The target is a transaldolase, or possibly one domain of it: MKSYRVNLELFDKAVHREYRIIQRFFDMGEAEEFKNRFKDIRDKIQSDTATKDELLEVAEVIKRNMN

The starting design is an 83-residue minibinder: NFNIDYENWTLEDVYDFLDEIGDMVKSPEEAWELIKKLAKEDPKNRKFFIRAMKIFRELVLRYGNVDPENFSLEDIEELEAEQ

Backbone model:
Amino acid sequence: MKSYRVNLELFDKAVHREYRIIQRFFDMGEAEEFKNRFKDIRDKIQSDTATKDELLEVAEVIKRNMN
Amino acid sequence: NFNIDYENWTLEDVYDFLDEIGDMVKSPEEAWELIKKLAKEDPKNRKFFIRAMKIFRELVLRYGNVDPENFSLEDIEELEAEQ
């Protein structure tokens, strides 16, 4: 069993910040794919079905949005 | 040019800056070149622009349909070496 704990508040803030930039520079389809990808990962975190790779991606998103 | 406290900038300032760059360019490639130029022309505040380049690169390479050669890590390394 994985023992990782995900800080969803930090994750949501990080995704929101990146989505601002994604919307500016990428087309509408790319921005929607970004949003749907992280919504899917978030749902998996809440249902405890996220893969190790998905959890690492979350950690990286949080980390690059920290000072 | 930009309304940033370069001595005490925050990550939110970086994202606000990138949003403003978006008004000045027509493509992610143009944004990269503009931020690189700003970093070269302002050695005093280069650290801020390098941080912006790093964040932007992560976003475009991860989520954009772009040619990675246009957003090279070498560009960042050259700026860091110019110190």
């Amino acid at each position: 069993m994985k023992s990782y704990r995900v800080n969803l508040e930090l994750f949501d803030k990080a995704v929101h910040r990146e989505y601002r930039i994604i919307q500016r520079f990428f087309d509408m389809g790319e921005a929607e794919e970004f949003k749907n990808r992280f919504k899917d990962i978030r749902d998996k975190i809440q249902s405890d079905t996220a893969t190790k790779d998905e959890l690492l991606e979350v950690a990286e998103v949080i980390k690059r949005n920290m000072n | 040019n930009f309304n940033i406290d370069y001595e005490n900038w925050t990550l939110e300032d970086v994202y606000d800056f990138l949003d403003e760059i978006g008004d000045m360019v027509k493509s992610p490639e143009e944004a990269w070149e503009l931020i690189k130029k700003l970093a070269k022309e302002d050695p005093k505040n280069r650290k801020f622009f390098i941080r912006a380049m790093k964040i932007f690169r992560e976003l475009v390479l991860r989520y954009g349909n772009v040619d990675p050669e246009n957003f090279s890590l070498e560009d960042i390394e050259e700026l860091e070496a110019e110190q």

The site is mostly helical. The target offers a hydrophobic patch around Ile21, Phe25 and Phe26, a positive strip formed by Arg17, Arg20 and Arg24, and a chain end running from Arg64 to Asn67. All structures and binding effects here are computed, not measured. Each trial mutates the baseline, meaning the best binder so far.

Problem: Binder Trp9, in a loop, has no steady partner, while Phe56 in helix 3 rests against target Ile21 and Phe25. What follows from mutating Trp9 to Gln and Phe56 to Ile?

Solution: Predicted binding is about the same, so neither mutation is kept. Gln9 finds no partner and Ile56 only grazes target Phe26. Salt bridges to target Arg20 disappear, but new packing by binder Val25, Pro28 and Leu59 may compensate.

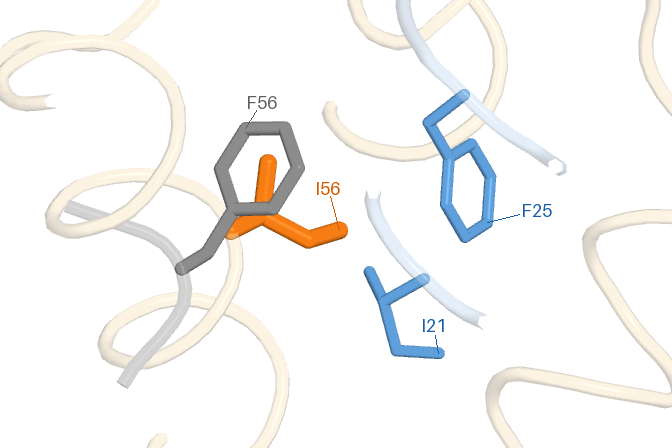
Phe56 to Ile is shown with target Ile21 and Phe25, the old side chain in gray, the new in orange and the target's residues in blue. Here and below, any dashes link polar atoms that lie close in one sampled model; the text follows the consensus of the predictions, so the two can differ.

Problem: Arg51, in binder helix 3, brushes target Arg64 and Asn67. How does Arg51 to Lys fare?

Solution: The model sees little difference, and the baseline stands. The positive charge is conserved, but the variant cannot be placed reliably, so its contacts offer no explanation.

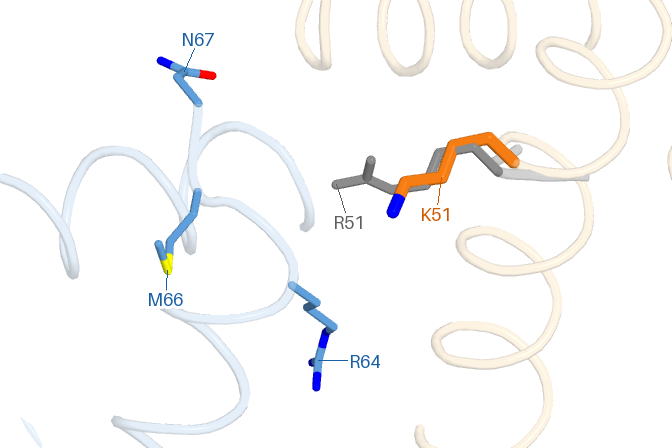
Arg51 to Lys appears beside target Arg64, Met66 and Asn67.

Problem: Glu58, in binder helix 3, packs against target Arg64 and forms a salt bridge with it. Binder Gly64, in a loop, skims target Phe26 and Glu30. What do Glu58 to Asp and Gly64 to Arg do?

Solution: Together they are expected to be neutral, and both are dropped. The shorter Asp58 hardly reaches target Arg64, and the binder's new arginine only grazes target Glu30. The original salt bridge may therefore contribute little.

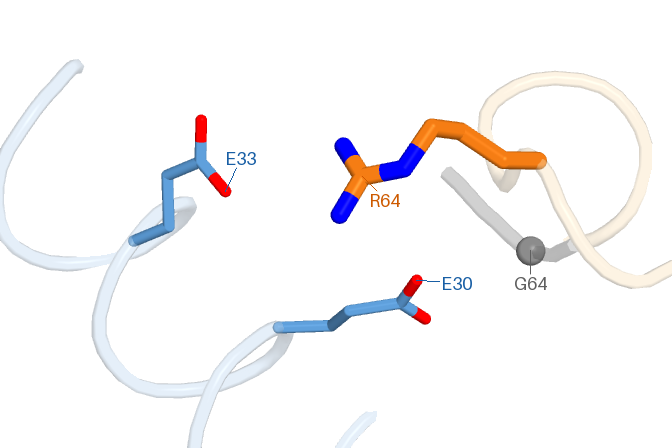
Gly64 to Arg is shown near target Glu30 and Glu33, with the old binder overlaid on the new pose.

Problem: Leu18, in binder helix 1, contacts target Ile21, and Ala31, in helix 2, contacts target Phe25. What is the effect of Leu18 to Phe with Ala31 to Leu?

Solution: By the model, binding is about as likely as before, so the baseline stays. Phe18 reaches both target residues and Leu31 still meets Phe25. Contacts with target Arg20, Arg24 and Phe38 are lost elsewhere, perhaps cancelling the added hydrophobic packing.

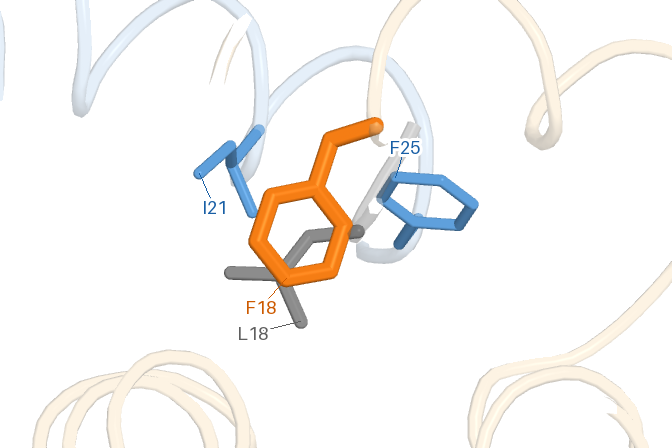
Leu18 to Phe is drawn with target Ile21 and Phe25.

Problem: Gly22, in binder helix 1, makes faint contact with target Arg24 and Phe25. What happens with Gly22 to Ala?

Solution: This mutation is expected to help, and it enters the baseline. Ala22 packs against both residues, although binder Asp19 loses its packing against target Arg24. The added methyl group probably fills a small gap, and alanine also favors a helix more than glycine does.

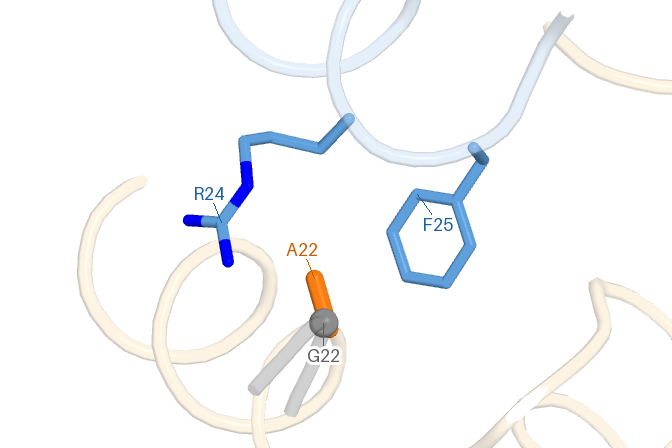
Gly22 to Ala is shown beside target Arg24 and Phe25.

Problem: Binder Asn65 lies in a loop, just touching target Glu30. How does Asn65 to Asp compare?

Solution: Expected binding hardly moves, and Asn65 stays. Asp65 makes a backbone hydrogen bond with target Glu30 but also brings two negative charges together, so the effects may offset each other.

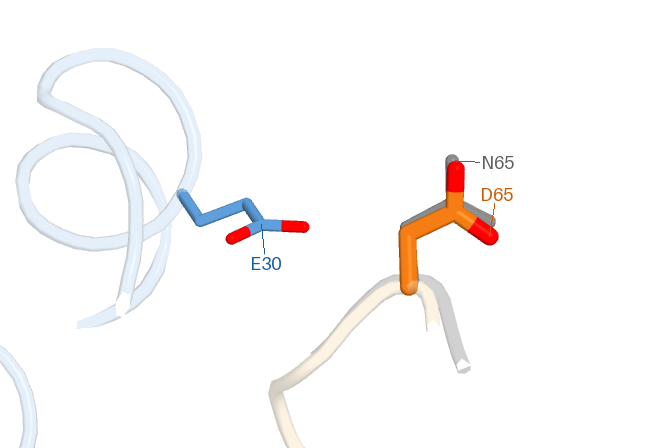
Asn65 to Asp appears with target Glu30.

Problem: In binder helix 3, Glu58 lies against target Arg64, and Leu59 against target Glu18 and Ile21. What comes of Glu58 to Trp with Leu59 to Trp?

Solution: The design is less likely to bind, by the model, and is discarded. No dependable arrangement of the complex emerges. Adjacent tryptophans may be too bulky here, but the trial cannot assign the cost to either one.

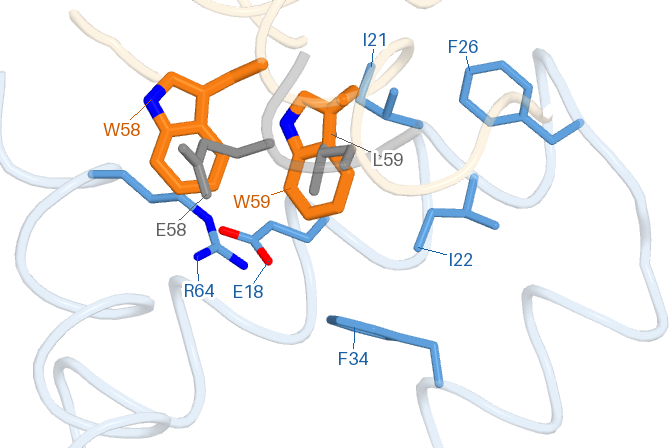
Glu58 to Trp and Leu59 to Trp are drawn among target Glu18, Ile21, Ile22, Phe26, Phe34 and Arg64.

Problem: The binder's own Ile21, in helix 1, lightly touches target Phe25. What does Ile21 to Leu change?

Solution: Predicted binding stays level, and the mutation is not kept. Leu21 has no lasting target contact, while binder Arg62 gains a salt bridge with target Glu60. Position 21 may be too peripheral for such a similar side chain to matter.

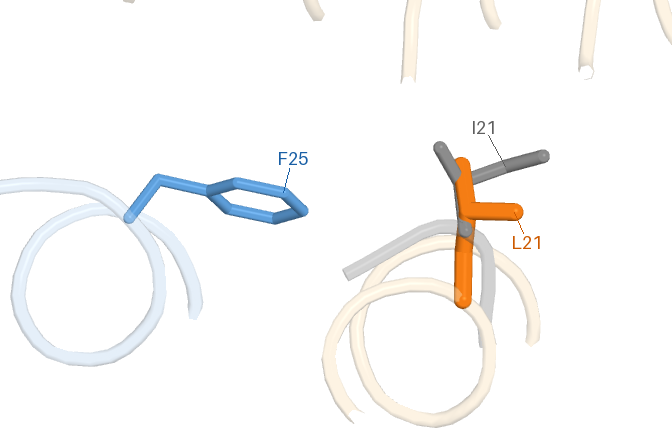
Ile21 to Leu is shown near target Phe25.

Problem: Leu11, early in binder helix 1, sits against target Asn65. What is the result of Leu11 to Met?

Solution: The model makes this design far more likely to bind, and Met11 joins the baseline. It contacts target Asn67 as well as Asn65. Elsewhere, binder Glu12 now packs against target Arg17, and binder Val25 and Pro28 against target Phe25. The longer, flexible methionine plausibly fits the target's chain end and lets the wider interface settle.

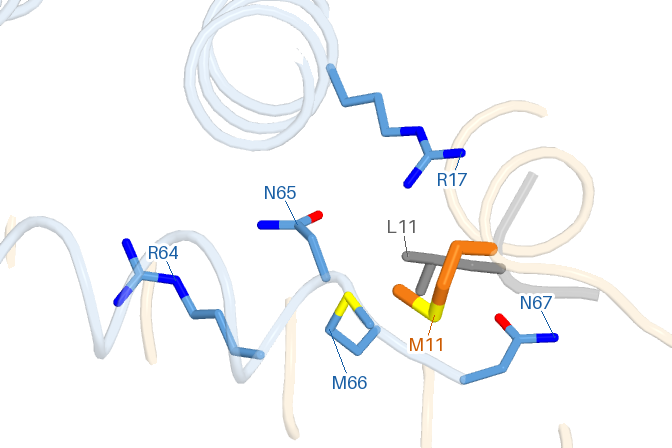
Leu11 to Met appears with target Arg17, Arg64, Asn65, Met66 and Asn67.

Problem: Ser27, in the loop before binder helix 2, grazes target Phe25. How does Ser27 to Met fare?

Solution: It is expected to hurt greatly, so Ser27 stays. The variant's placement is too uncertain for contacts to explain why. Serine often caps the start of a helix, and losing that role is one possibility.

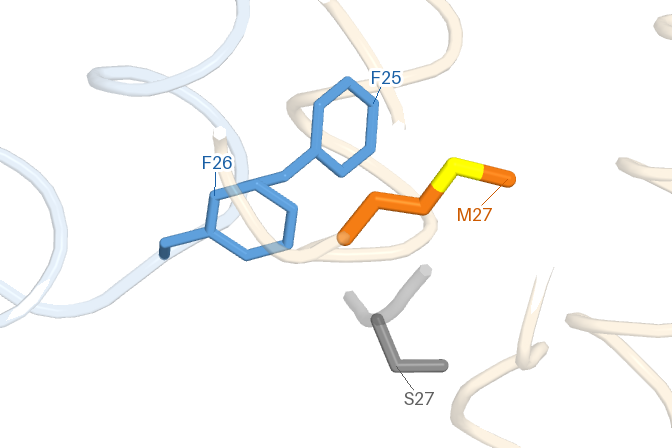
Ser27 to Met is shown near target Phe25 and Phe26, with the variant overlaid on the earlier design's pose.

Problem: In the current baseline, Arg51 of helix 3 hydrogen-bonds to the backbone of target Arg64 and Met66. What follows from Arg51 to Val?

Solution: Binding becomes much less likely, by the model, and the mutation is rejected. Val51 has no steady target contact, and binder Glu12 trades packing against target Arg17 for a salt bridge with Arg20. Valine's short, nonpolar side chain cannot make the hydrogen bonds, which probably secure the target's chain end.

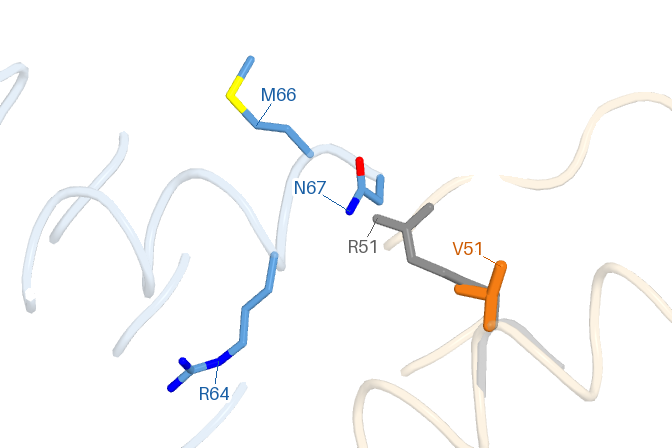
Arg51 to Val is drawn with target Arg64, Met66 and Asn67.

Problem: Val60, in binder helix 3, leans on target Phe26. What does Val60 to Ala do?

Solution: No real change is predicted, and Val60 remains. Alanine still reaches target Phe26, suggesting that a small side chain suffices. Elsewhere, binder Trp9, Met11 and Ile21 gain packing while Glu12, Val25 and Pro28 lose it.

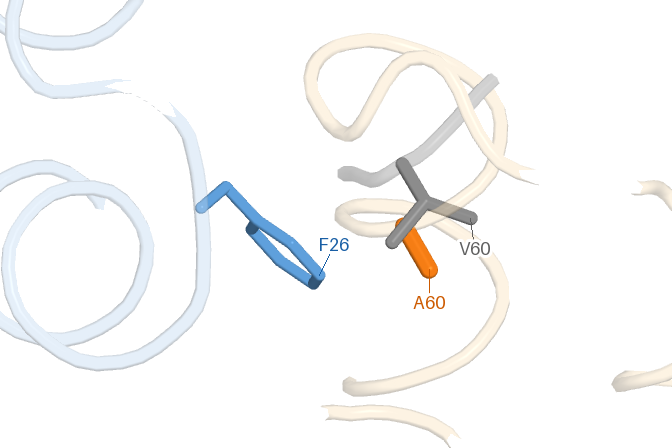
Val60 to Ala appears beside target Phe26.

Problem: Asp23, in binder helix 1, forms a salt bridge with target Arg24. How does Asp23 to Glu compare?

Solution: The mutation is expected to hurt and is dropped. Glu23 keeps the salt bridge and even adds packing against that arginine, so the contacts do not explain the loss. The longer side chain may be more costly to hold in place.

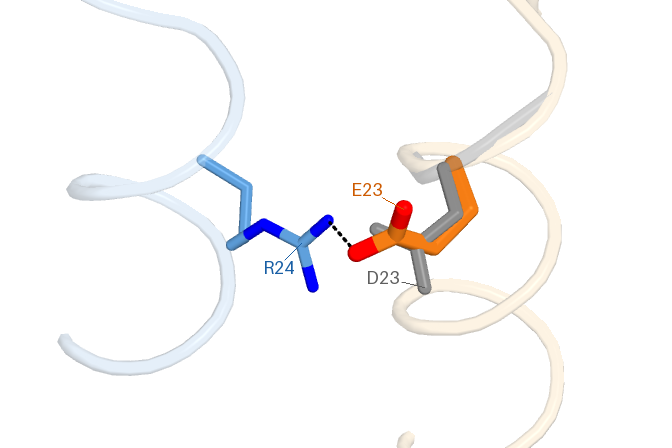
Asp23 to Glu is shown with target Arg24.

Problem: Asp19, in binder helix 1, forms salt bridges with target Arg20 and Arg24, packs against the former and makes a backbone hydrogen bond with the latter. What happens with Asp19 to Tyr?

Solution: The modelled chance of binding falls sharply, so Asp19 stays. Tyr19 lies against both arginines and hydrogen-bonds to target Arg24, but the salt bridges are gone. Binder Arg62 also comes near the like-charged target Arg37. A neutral ring apparently cannot replace a negative charge between two positive ones.

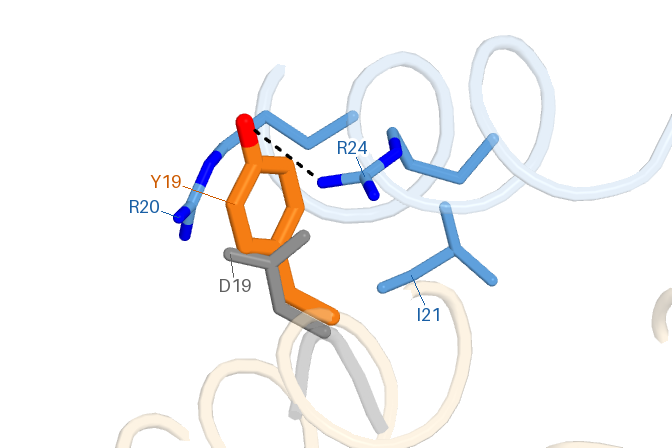
Asp19 to Tyr is drawn with target Arg20, Ile21 and Arg24.

Problem: In binder helix 1, Glu12 packs and pairs its charge with target Arg17. Binder Tyr15 contacts target Arg17, Glu18, Ile21 and Asn65, with a hydrogen bond to that asparagine. What do Glu12 to Asp and Tyr15 to Phe bring?

Solution: The pair is expected to help, and both enter the baseline. Asp12 forms salt bridges with target Lys13 and Arg17, while Phe15 keeps the ring's packing without the hydrogen bond. Binder Trp9 and Tyr63 gain contacts with target Asn67 and Phe26, respectively. Broader charge pairing may outweigh the missing hydroxyl, but neither mutation can be credited alone.

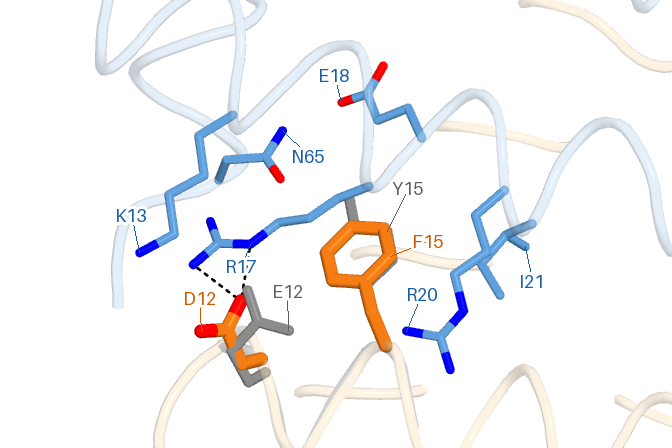
Glu12 to Asp and Tyr15 to Phe appear among target Lys13, Arg17, Glu18, Arg20, Ile21 and Asn65.

Problem: Asn3, in the binder's opening loop, has no steady target contact. What is the effect of Asn3 to Asp?

Solution: The prediction is essentially unchanged, and the baseline stands. Asp3 also finds no partner, probably because it lies too far from the interface.

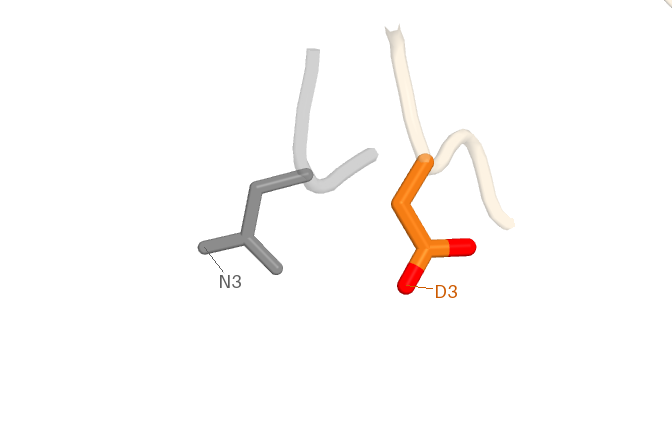
Asn3 to Asp is shown with no target residue near enough to draw.

The best design overall carries Leu11 to Met, Glu12 to Asp, Tyr15 to Phe and Gly22 to Ala. By the model, it is far more likely to bind than the starting design, and its interface is predicted with confidence.

Its sequence is: NFNIDYENWTMDDVFDFLDEIADMVKSPEEAWELIKKLAKEDPKNRKFFIRAMKIFRELVLRYGNVDPENFSLEDIEELEAEQ

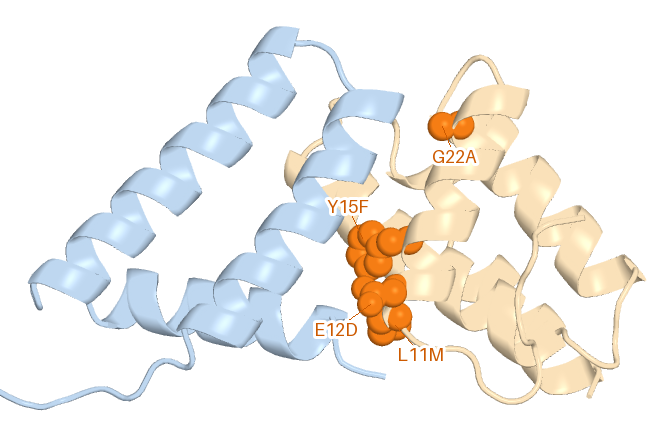
The whole final complex shows the target in pale blue, the binder in pale orange and the side chains that differ from the start as orange spheres.

Against this target, the predictions favor an acidic face on binder helix 1, with aspartates at 12, 16, 19 and 23 meeting target Lys13, Arg17, Arg20 and Arg24. They also favor nonpolar cover for the target's hydrophobic patch, supplied by a ring at binder position 15, a small alanine at 22, and Leu18, Phe56, Leu59 and Tyr63. At the target's chain end, they prefer a flexible methionine at binder position 11 and a long hydrogen-bond donor such as arginine at 51.

The predictions argue against trading the binder's charge at 19 for a ring, lengthening Asp23, or placing valine at 51, methionine at 27 or tryptophans at both 58 and 59. Extra bulk at 18 and 31 together brings no expected gain, which suggests that matching charge and shape matters more here than adding size.